# Side Chains at the Interface: A Nanobody on a DUF1330 Protein

The target is a DUF1330 domain-containing protein from Bacteroidota.

Target sequence: MAITLMVSIKVEDFAKWKAAFDAAASMREKMGIKILGIFQEVVDERSVSLISEYPSLEVAKAILASPEWEAAQQKAGVIGGFQVTYFNKVQ

Starting nanobody, with both chains numbered sequentially: EVQLVESGGGVVQPGGSLRLSCVASRIFSRYGWMAWYRQTPGNQRDWLATIYGFGVIFYADSVKGRFTVSRDNAKNTVYLQMNSLRPEDTALYYCRDSSSRYWGQGTLVTVSS

Structure prediction before any mutation:
Amino acid sequence: MAITLMVSIKVEDFAKWKAAFDAAASMREKMGIKILGIFQEVVDERSVSLISEYPSLEVAKAILASPEWEAAQQKAGVIGGFQVTYFNKVQ
Amino acid sequence: EVQLVESGGGVVQPGGSLRLSCVASRIFSRYGWMAWYRQTPGNQRDWLATIYGFGVIFYADSVKGRFTVSRDNAKNTVYLQMNSLRPEDTALYYCRDSSSRYWGQGTLVTVSS
Repeated sequence: MAITLMVSIKVEDFAKWKAAFDAAASMREKMGIKILGIFQEVVDERSVSLISEYPSLEVAKAILASPEWEAAQQKAGVIGGFQVTYFNKVQ
Repeated sequence: EVQLVESGGGVVQPGGSLRLSCVASRIFSRYGWMAWYRQTPGNQRDWLATIYGFGVIFYADSVKGRFTVSRDNAKNTVYLQMNSLRPEDTALYYCRDSSSRYWGQGTLVTVSS
């Protein structure tokens, strides 16, 4: 059963992060991850939030705890602020 | 908790091949993962590859095209096939899964030239 995630991060440079994020599109497709929205905080453009859909809660938890996830975050310049919230889609 | 044992290390010449094994005490979850790492003295462990129970595999750029991960569910074993080995691949190799809390002893690979 698909699960919705909101992931919030702090990046060292938005353009660098966005380029790395876009370059990973085929990997996300392999994992069944759909991006529903990408948002920047109105004042601090380095504060980024993503809303996405994962195939299941179990898959999402495994991916976010994986070493390749950690490696991708470091390569993209994620420097902190990491928060994740899992949602059931109501509407 | 899954217990993992690495084996298959040895000494090879540059350009050679080795297959490492990671034997688990029980079958991996379909939604879990197993990952290979390596470490040289004085350095942090480097991630090399991850295989998920549902079949998706990821490789670090440093080994992509040369290393291949596979598994044999009947033996609760995941393999790392290492081809075109280079002296810089000399390291202690470890496996770990999504439930592991401790590192094993690893298996040593030496690529001599």

The structures here, and the effects read from their interfaces, are all computed predictions; nothing has been measured, and whether any of these designs really binds is unknown.

## CDR3 and CDR1

Start in CDR3 of the binder, with the substitution Arg101 to Lys. One positively charged side chain replaces another. Does the first candidate gain or lose against the template, the best design so far?

Neither: predicted affinity is about the same, and the template stays as it is. Arg101 has no steady contact with the target, and Lys101 has none either. With charge kept and no contact at stake, little change is unsurprising.

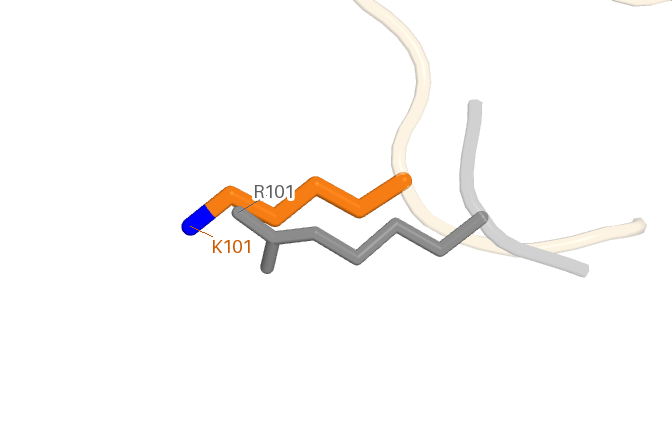
Arg101 to Lys, with the old side chain gray and the new one orange; target residues are blue in these close-ups, but none is near enough to be drawn here. These views use one predicted model apiece and draw its polar contacts as dashes; the text goes by what most predictions agree on, which may be fewer bonds.

Now move to CDR1, where the next candidate carries Trp33 to Glu. What does a negative charge do in place of a large aromatic ring?

Predicted binding is far weaker, so the template keeps Trp33. That side chain hydrogen-bonds to the backbone of the target's Ala62 and lies against Ala62, Ala65, Ser66 and Pro67. With Glu33 the model finds no arrangement it can trust. A likely reason is that a charged side chain suits these mostly nonpolar neighbors poorly.

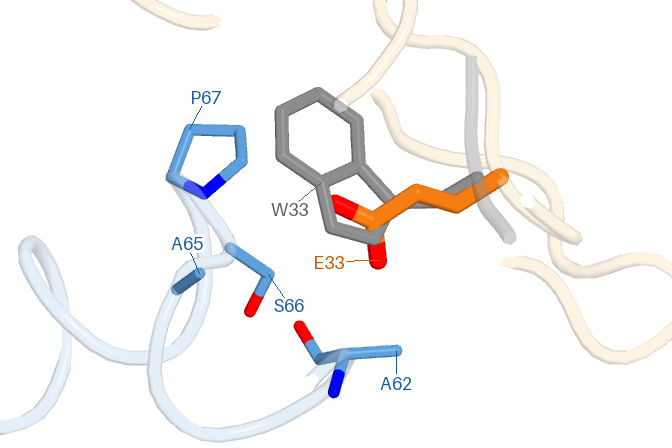
Trp33 to Glu, laid onto the earlier design's pose, with the target's Ala62, Ala65, Ser66 and Pro67.

## The CDR2 loop

In CDR2, consider Phe58 to Leu. Both side chains are hydrophobic, but only one is aromatic. Is that enough of a match?

The candidate is much less likely to bind, by the model, and is not carried forward. In the template, Phe58 rests against the target's Met27, Met31 and Glu68. Leu58 yields no dependable pose. It is greasy but smaller and has no ring, which suggests that hydrophobicity alone does not meet the need here.

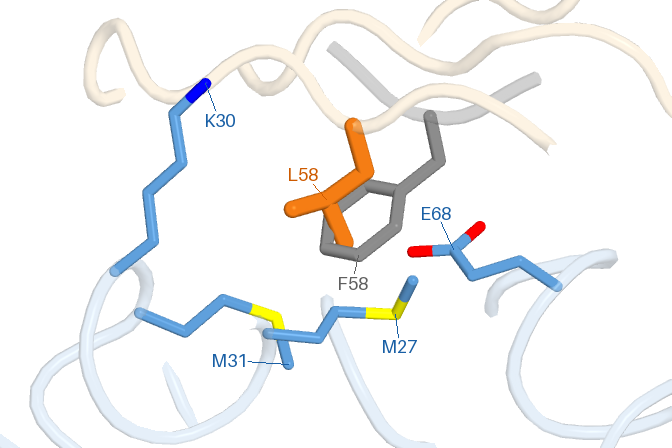
Phe58 to Leu, with the target's Met27, Lys30, Met31 and Glu68.

What about Tyr52 to Met, also in CDR2? The substitution trades an aromatic ring with a hydroxyl for a flexible, hydrophobic chain.

It is predicted to impair binding severely, and Tyr52 stays. The tyrosine touches the target's Met31, Ile63 and Glu68 and hydrogen-bonds to Ser66 and Glu68. Met52 gives no reliable placement. Methionine can offer nonpolar contact but cannot replace the hydroxyl's hydrogen bonding, a plausible cause of the loss.

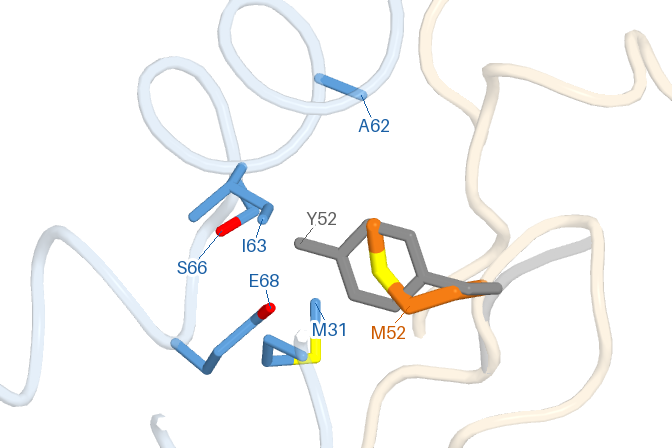
Tyr52 to Met, laid onto the earlier design's pose, with the target's Met31, Ala62, Ile63, Ser66 and Glu68.

Next comes Ile57 to Glu, again in CDR2. A hydrophobic side chain gives way to a negatively charged one. Which does the model prefer?

It prefers the glutamate: predicted affinity is higher, and Glu57 enters the template. Yet neither Ile57 nor Glu57 holds a steady contact with the target. The listed contacts therefore leave the gain unexplained, and any effect would have to be indirect.

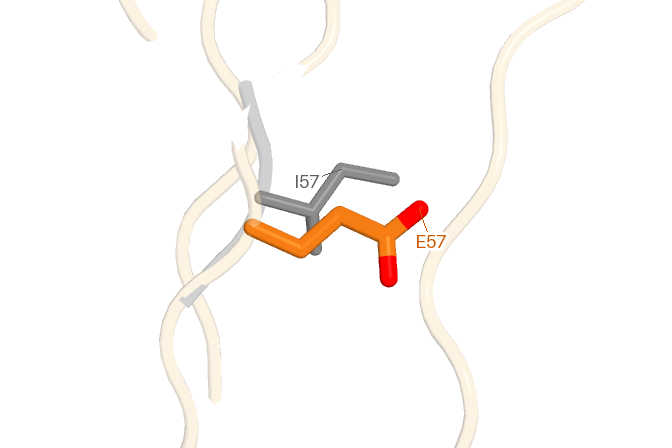
Ile57 to Glu, with no target residue close enough to be drawn.

With Glu57 in place, try Phe58 to Asn. Can a small, polar side chain serve at this position?

By the model, this candidate is far less likely to bind, and the template is unchanged. Phe58 still sits against the target's Met27, Met31 and Glu68, whereas Asn58 leaves the complex without a convincing pose. Asparagine is probably too small and too polar to replace the ring beside two methionines.

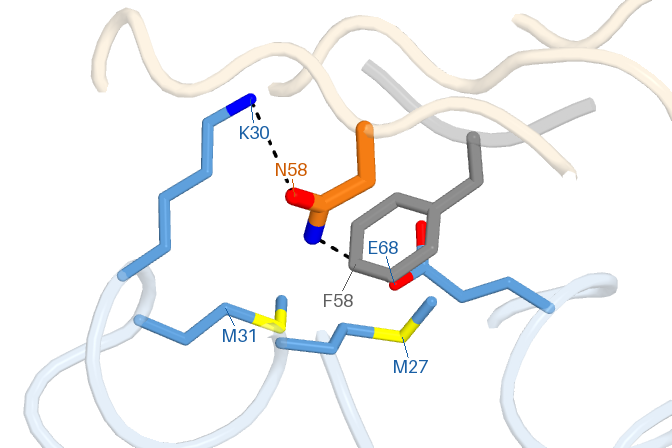
Phe58 to Asn, with the target's Met27, Lys30, Met31 and Glu68.

Does Glu57 alter the verdict on Tyr52 to Met? The same substitution now goes into the updated template.

Predicted binding is again much weaker, and Tyr52 remains. Its contacts with the target's Met31, Ile63 and Glu68, and its hydrogen bonds to Ser66 and Glu68, are the same as before. Met52 once more gives no trustworthy pose. The lost polar bonding remains a reasonable explanation, and the neighboring glutamate does not make up for it.

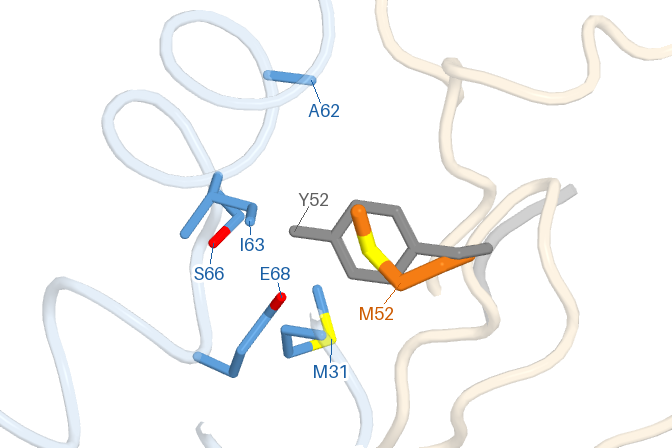
Tyr52 to Met beside Glu57, laid onto the earlier design's pose, with the target's Met31, Ala62, Ile63, Ser66 and Glu68.

Phe58 to Leu can be asked again in the same way. Is leucine better tolerated next to Glu57?

No: predicted affinity is far lower, and the phenylalanine is retained. This time the pose is clear, and Leu58 even keeps Phe58's contacts with the target's Met27, Met31 and Glu68. The differences lie nearby. Trp33 loses its hydrogen bond to the backbone of Ala62, while Tyr52 and Phe54 both leave Met31; Tyr52 gains Ala62 and Phe54 gains Val59. Perhaps the smaller, ringless side chain fails to support the same overall arrangement.

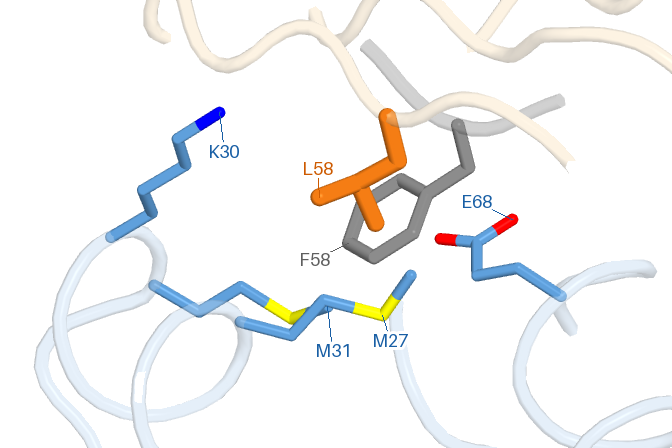
Phe58 to Leu beside Glu57, with the target's Met27, Lys30, Met31 and Glu68.

Suppose position 58 carries a long, positive side chain instead. The candidate is Phe58 to Lys, and the target has an acidic residue, Glu68, close by. Does that help?

The substitution is predicted to impair binding badly, so it is dropped. Phe58 contacts the target's Met27 and Met31 as well as Glu68, and Lys58 produces no confident arrangement. Any attraction to Glu68 seems not to repay the loss of an aromatic group beside the methionines.

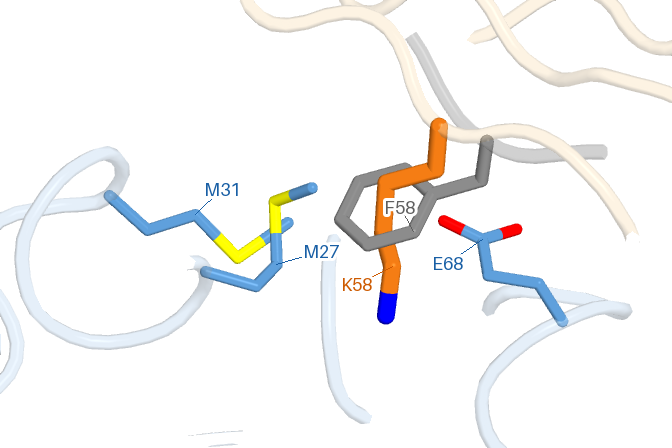
Phe58 to Lys, with the target's Met27, Met31 and Glu68.

Val56 to Thr is a subtler CDR2 substitution. The two side chains are similar in size, but threonine carries a hydroxyl. How much can that matter?

A great deal, by the model: the candidate is far less likely to bind, and Val56 stays. The valine lies against the target's Lys30 and Met31. Thr56 makes only faint contact with Met27 and Lys30. Since size hardly changes, the added polarity is a likely contributor.

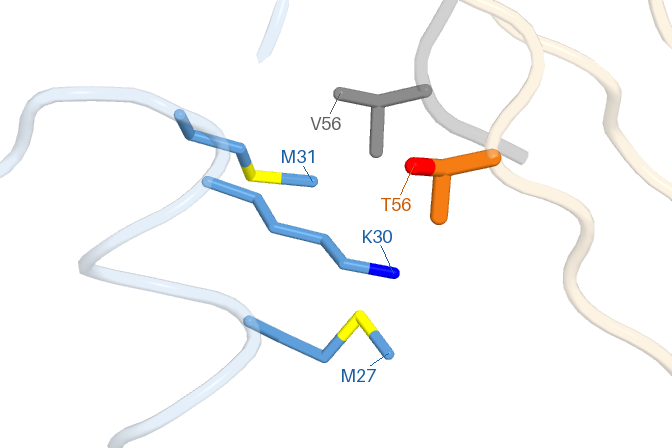
Val56 to Thr, with the target's Met27, Lys30 and Met31.

Back at position 52, the candidate is Tyr52 to Val. Would a compact hydrophobic side chain do?

Predicted binding is far weaker, and the template holds. Tyr52 combines contact with the target's Met31, Ile63 and Glu68 with hydrogen bonds to Ser66 and Glu68. Val52 leaves the model without a firm pose. Valine is much smaller and cannot hydrogen-bond through its side chain, so it could lose on both counts.

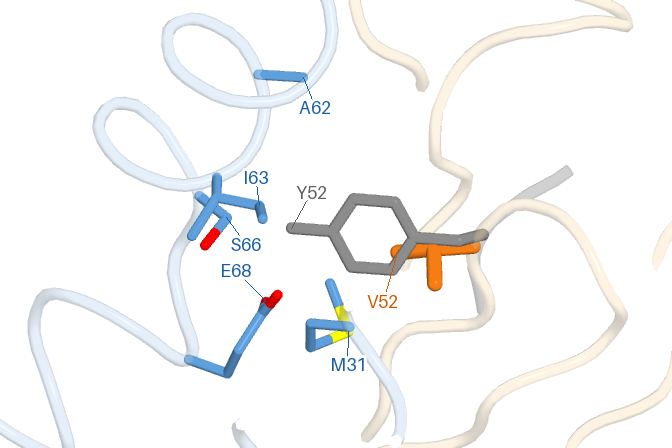
Tyr52 to Val, laid onto the earlier design's pose, with the target's Met31, Ala62, Ile63, Ser66 and Glu68.

## CDR1 and CDR2 side by side

Return to CDR1 for Trp33 to Met. Unlike glutamate, methionine is uncharged and hydrophobic. Does it fit?

It is predicted to impair binding greatly, and Trp33 is kept. In this template the tryptophan touches the target's Ala62, Ser66 and Pro67 and hydrogen-bonds to the backbone of Ala62. Met33 has no dependable pose. Methionine is smaller and its side chain cannot supply a comparable hydrogen bond, which may be why being hydrophobic is not enough.

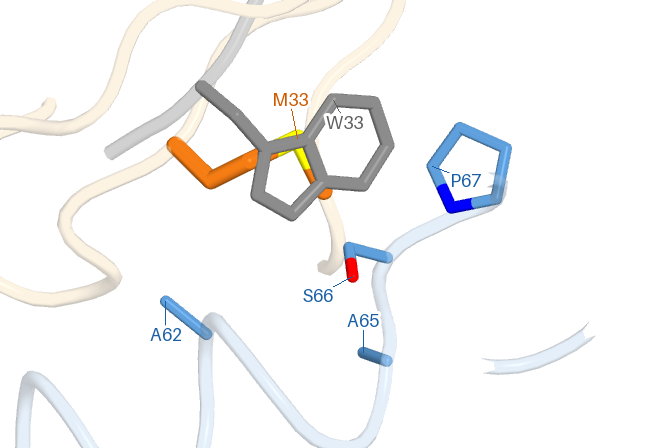
Trp33 to Met, with the target's Ala62, Ala65, Ser66 and Pro67.

Tyr52 to Ser keeps a hydroxyl but removes the ring. Is the hydroxyl sufficient?

Apparently not: predicted affinity is far lower, and the substitution goes no further. Tyr52 reaches the target's Met31, Ile63, Ser66 and Glu68, while no reliable pose emerges with Ser52. Serine can hydrogen-bond, but it is probably too small to span the same neighbors.

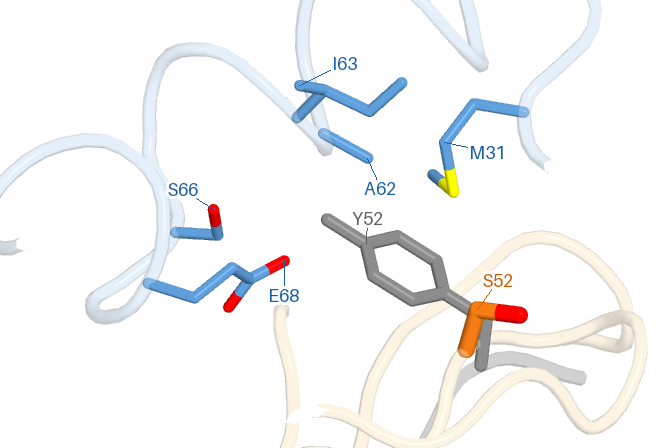
Tyr52 to Ser, laid onto the earlier design's pose, with the target's Met31, Ala62, Ile63, Ser66 and Glu68.

In CDR1, Tyr31 to Thr also exchanges a large aromatic side chain for a small one with a hydroxyl. Should the same result be expected?

Here predicted binding is stronger, and Thr31 joins the template. Tyr31 had been resting on the target's Val59; Thr31 touches both Val59 and Glu58. A compact, partly polar side chain seems adequate at this spot, so bulk is not an advantage everywhere.

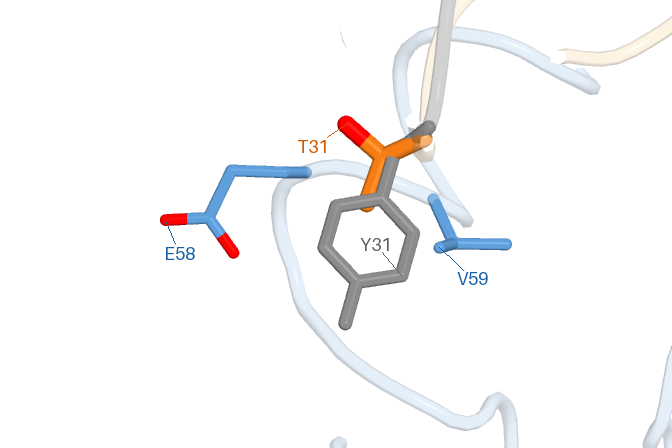
Tyr31 to Thr, with the target's Glu58 and Val59.

What of Tyr52 to Gln? Glutamine is longer than serine and can hydrogen-bond, but it has no ring.

The candidate is much less likely to bind, by the model, and Tyr52 stays again. The tyrosine's contacts with the target's Met31, Ile63 and Glu68, and its bonds to Ser66 and Glu68, give way to an uncertain pose. Polarity without an aromatic ring appears insufficient.

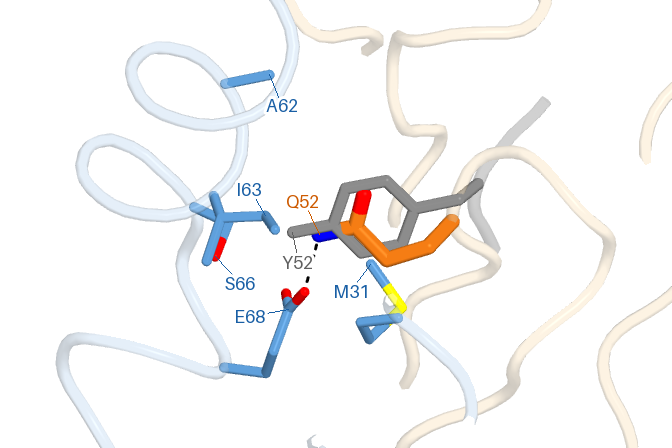
Tyr52 to Gln, with the target's Met31, Ala62, Ile63, Ser66 and Glu68.

Phe58 to Trp keeps the aromatic character and adds size. Is a larger ring system an upgrade?

Predicted binding is weaker, though the drop is not among the severe ones, and Phe58 remains. Trp58 still meets the target's Met27 and Glu68 but loses Met31. The extra bulk may fit less well, even with aromaticity preserved.

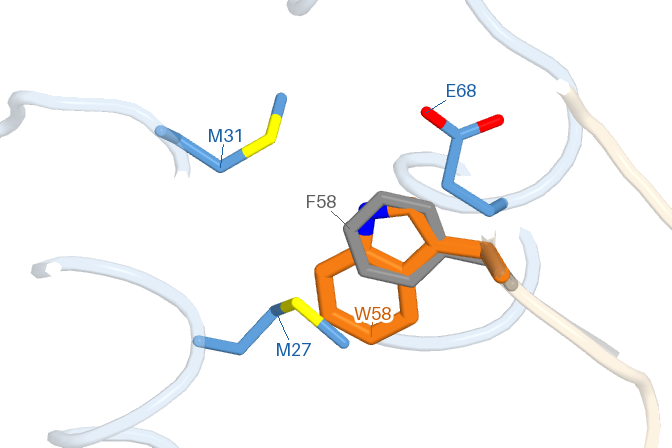
Phe58 to Trp, with the target's Met27, Met31 and Glu68.

Phe54 to Thr, in CDR2, removes another aromatic ring. How heavily does the model count it?

Hardly at all: predicted affinity is about level, and the template keeps Phe54. Phe54 touches the target's Met31, while Thr54 has no steady contact, and Val56 also lets go of Lys30. The even result suggests that these contacts contribute little on balance.

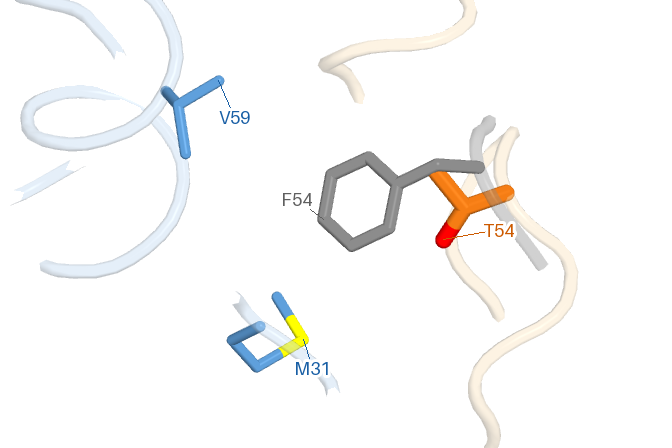
Phe54 to Thr, with the target's Met31 and Val59.

In CDR1, take Met34 to Thr, a hydrophobic side chain replaced by a smaller, polar one. Which way does it go?

The candidate is more likely to bind, by the model, and Thr34 is carried forward. Neither Met34 nor Thr34 has a steady target contact, so the interface does not show where the gain comes from.

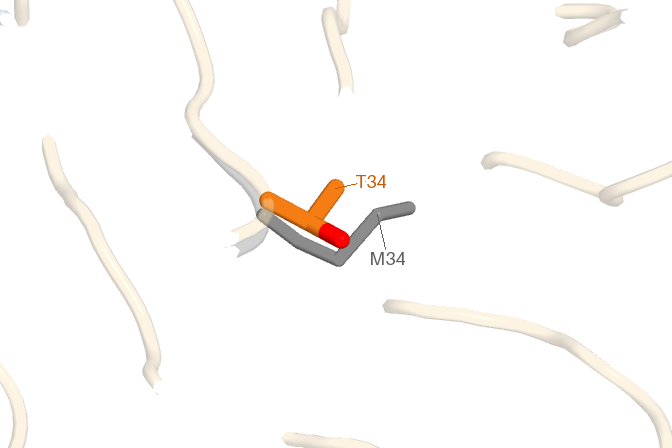
Met34 to Thr, with no target residue close enough to be drawn.

The overall best design carries Glu57, Thr31 and Thr34, and its predicted binding is far stronger than the starting design's: EVQLVESGGGVVQPGGSLRLSCVASRIFSRTGWTAWYRQTPGNQRDWLATIYGFGVEFYADSVKGRFTVSRDNAKNTVYLQMNSLRPEDTALYYCRDSSSRYWGQGTLVTVSS

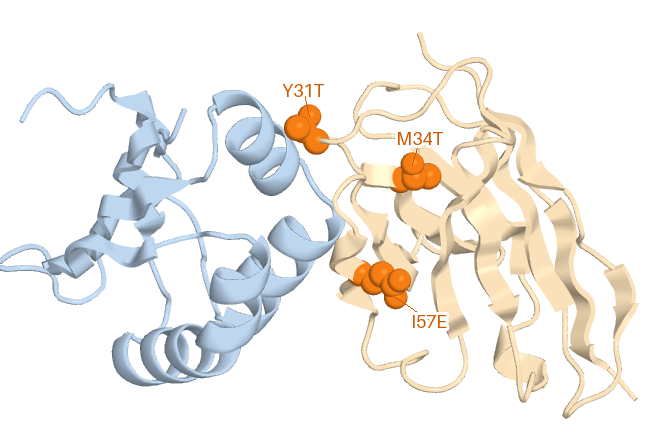
The whole final complex, target pale blue and binder pale orange, with the side chains that differ from the start as orange spheres.

## What this target wants from a binder

The predictions favor an aromatic core on the binder. Position 33 wants tryptophan, which pairs broad contact around the target's Ala62 and Pro67 with a hydrogen bond to the Ala62 backbone; glutamate and methionine both fail badly. Position 52 wants tyrosine, and hydrophobic or polar replacements without its ring all fall far behind. No phenylalanine was tried there, so the ring and hydroxyl cannot be weighed separately.

Position 58 favors phenylalanine against the target's Met27, Met31 and Glu68. Avoid small, polar or positively charged replacements, and expect tryptophan to cost something too. Valine is favored over threonine at position 56, while position 54 looks tolerant of the one change tried.

Away from that core, smaller or more polar side chains can help: threonine at 31 and 34, and glutamate at 57. Each improved the prediction when added alone to the template of the moment, but the contacts do not explain the gains at 34 and 57. Trp47, Thr50 and Asp61 also contact the target, Asp61 through a salt bridge with Lys75. They were never varied, so keeping them is the cautious choice rather than a tested lesson.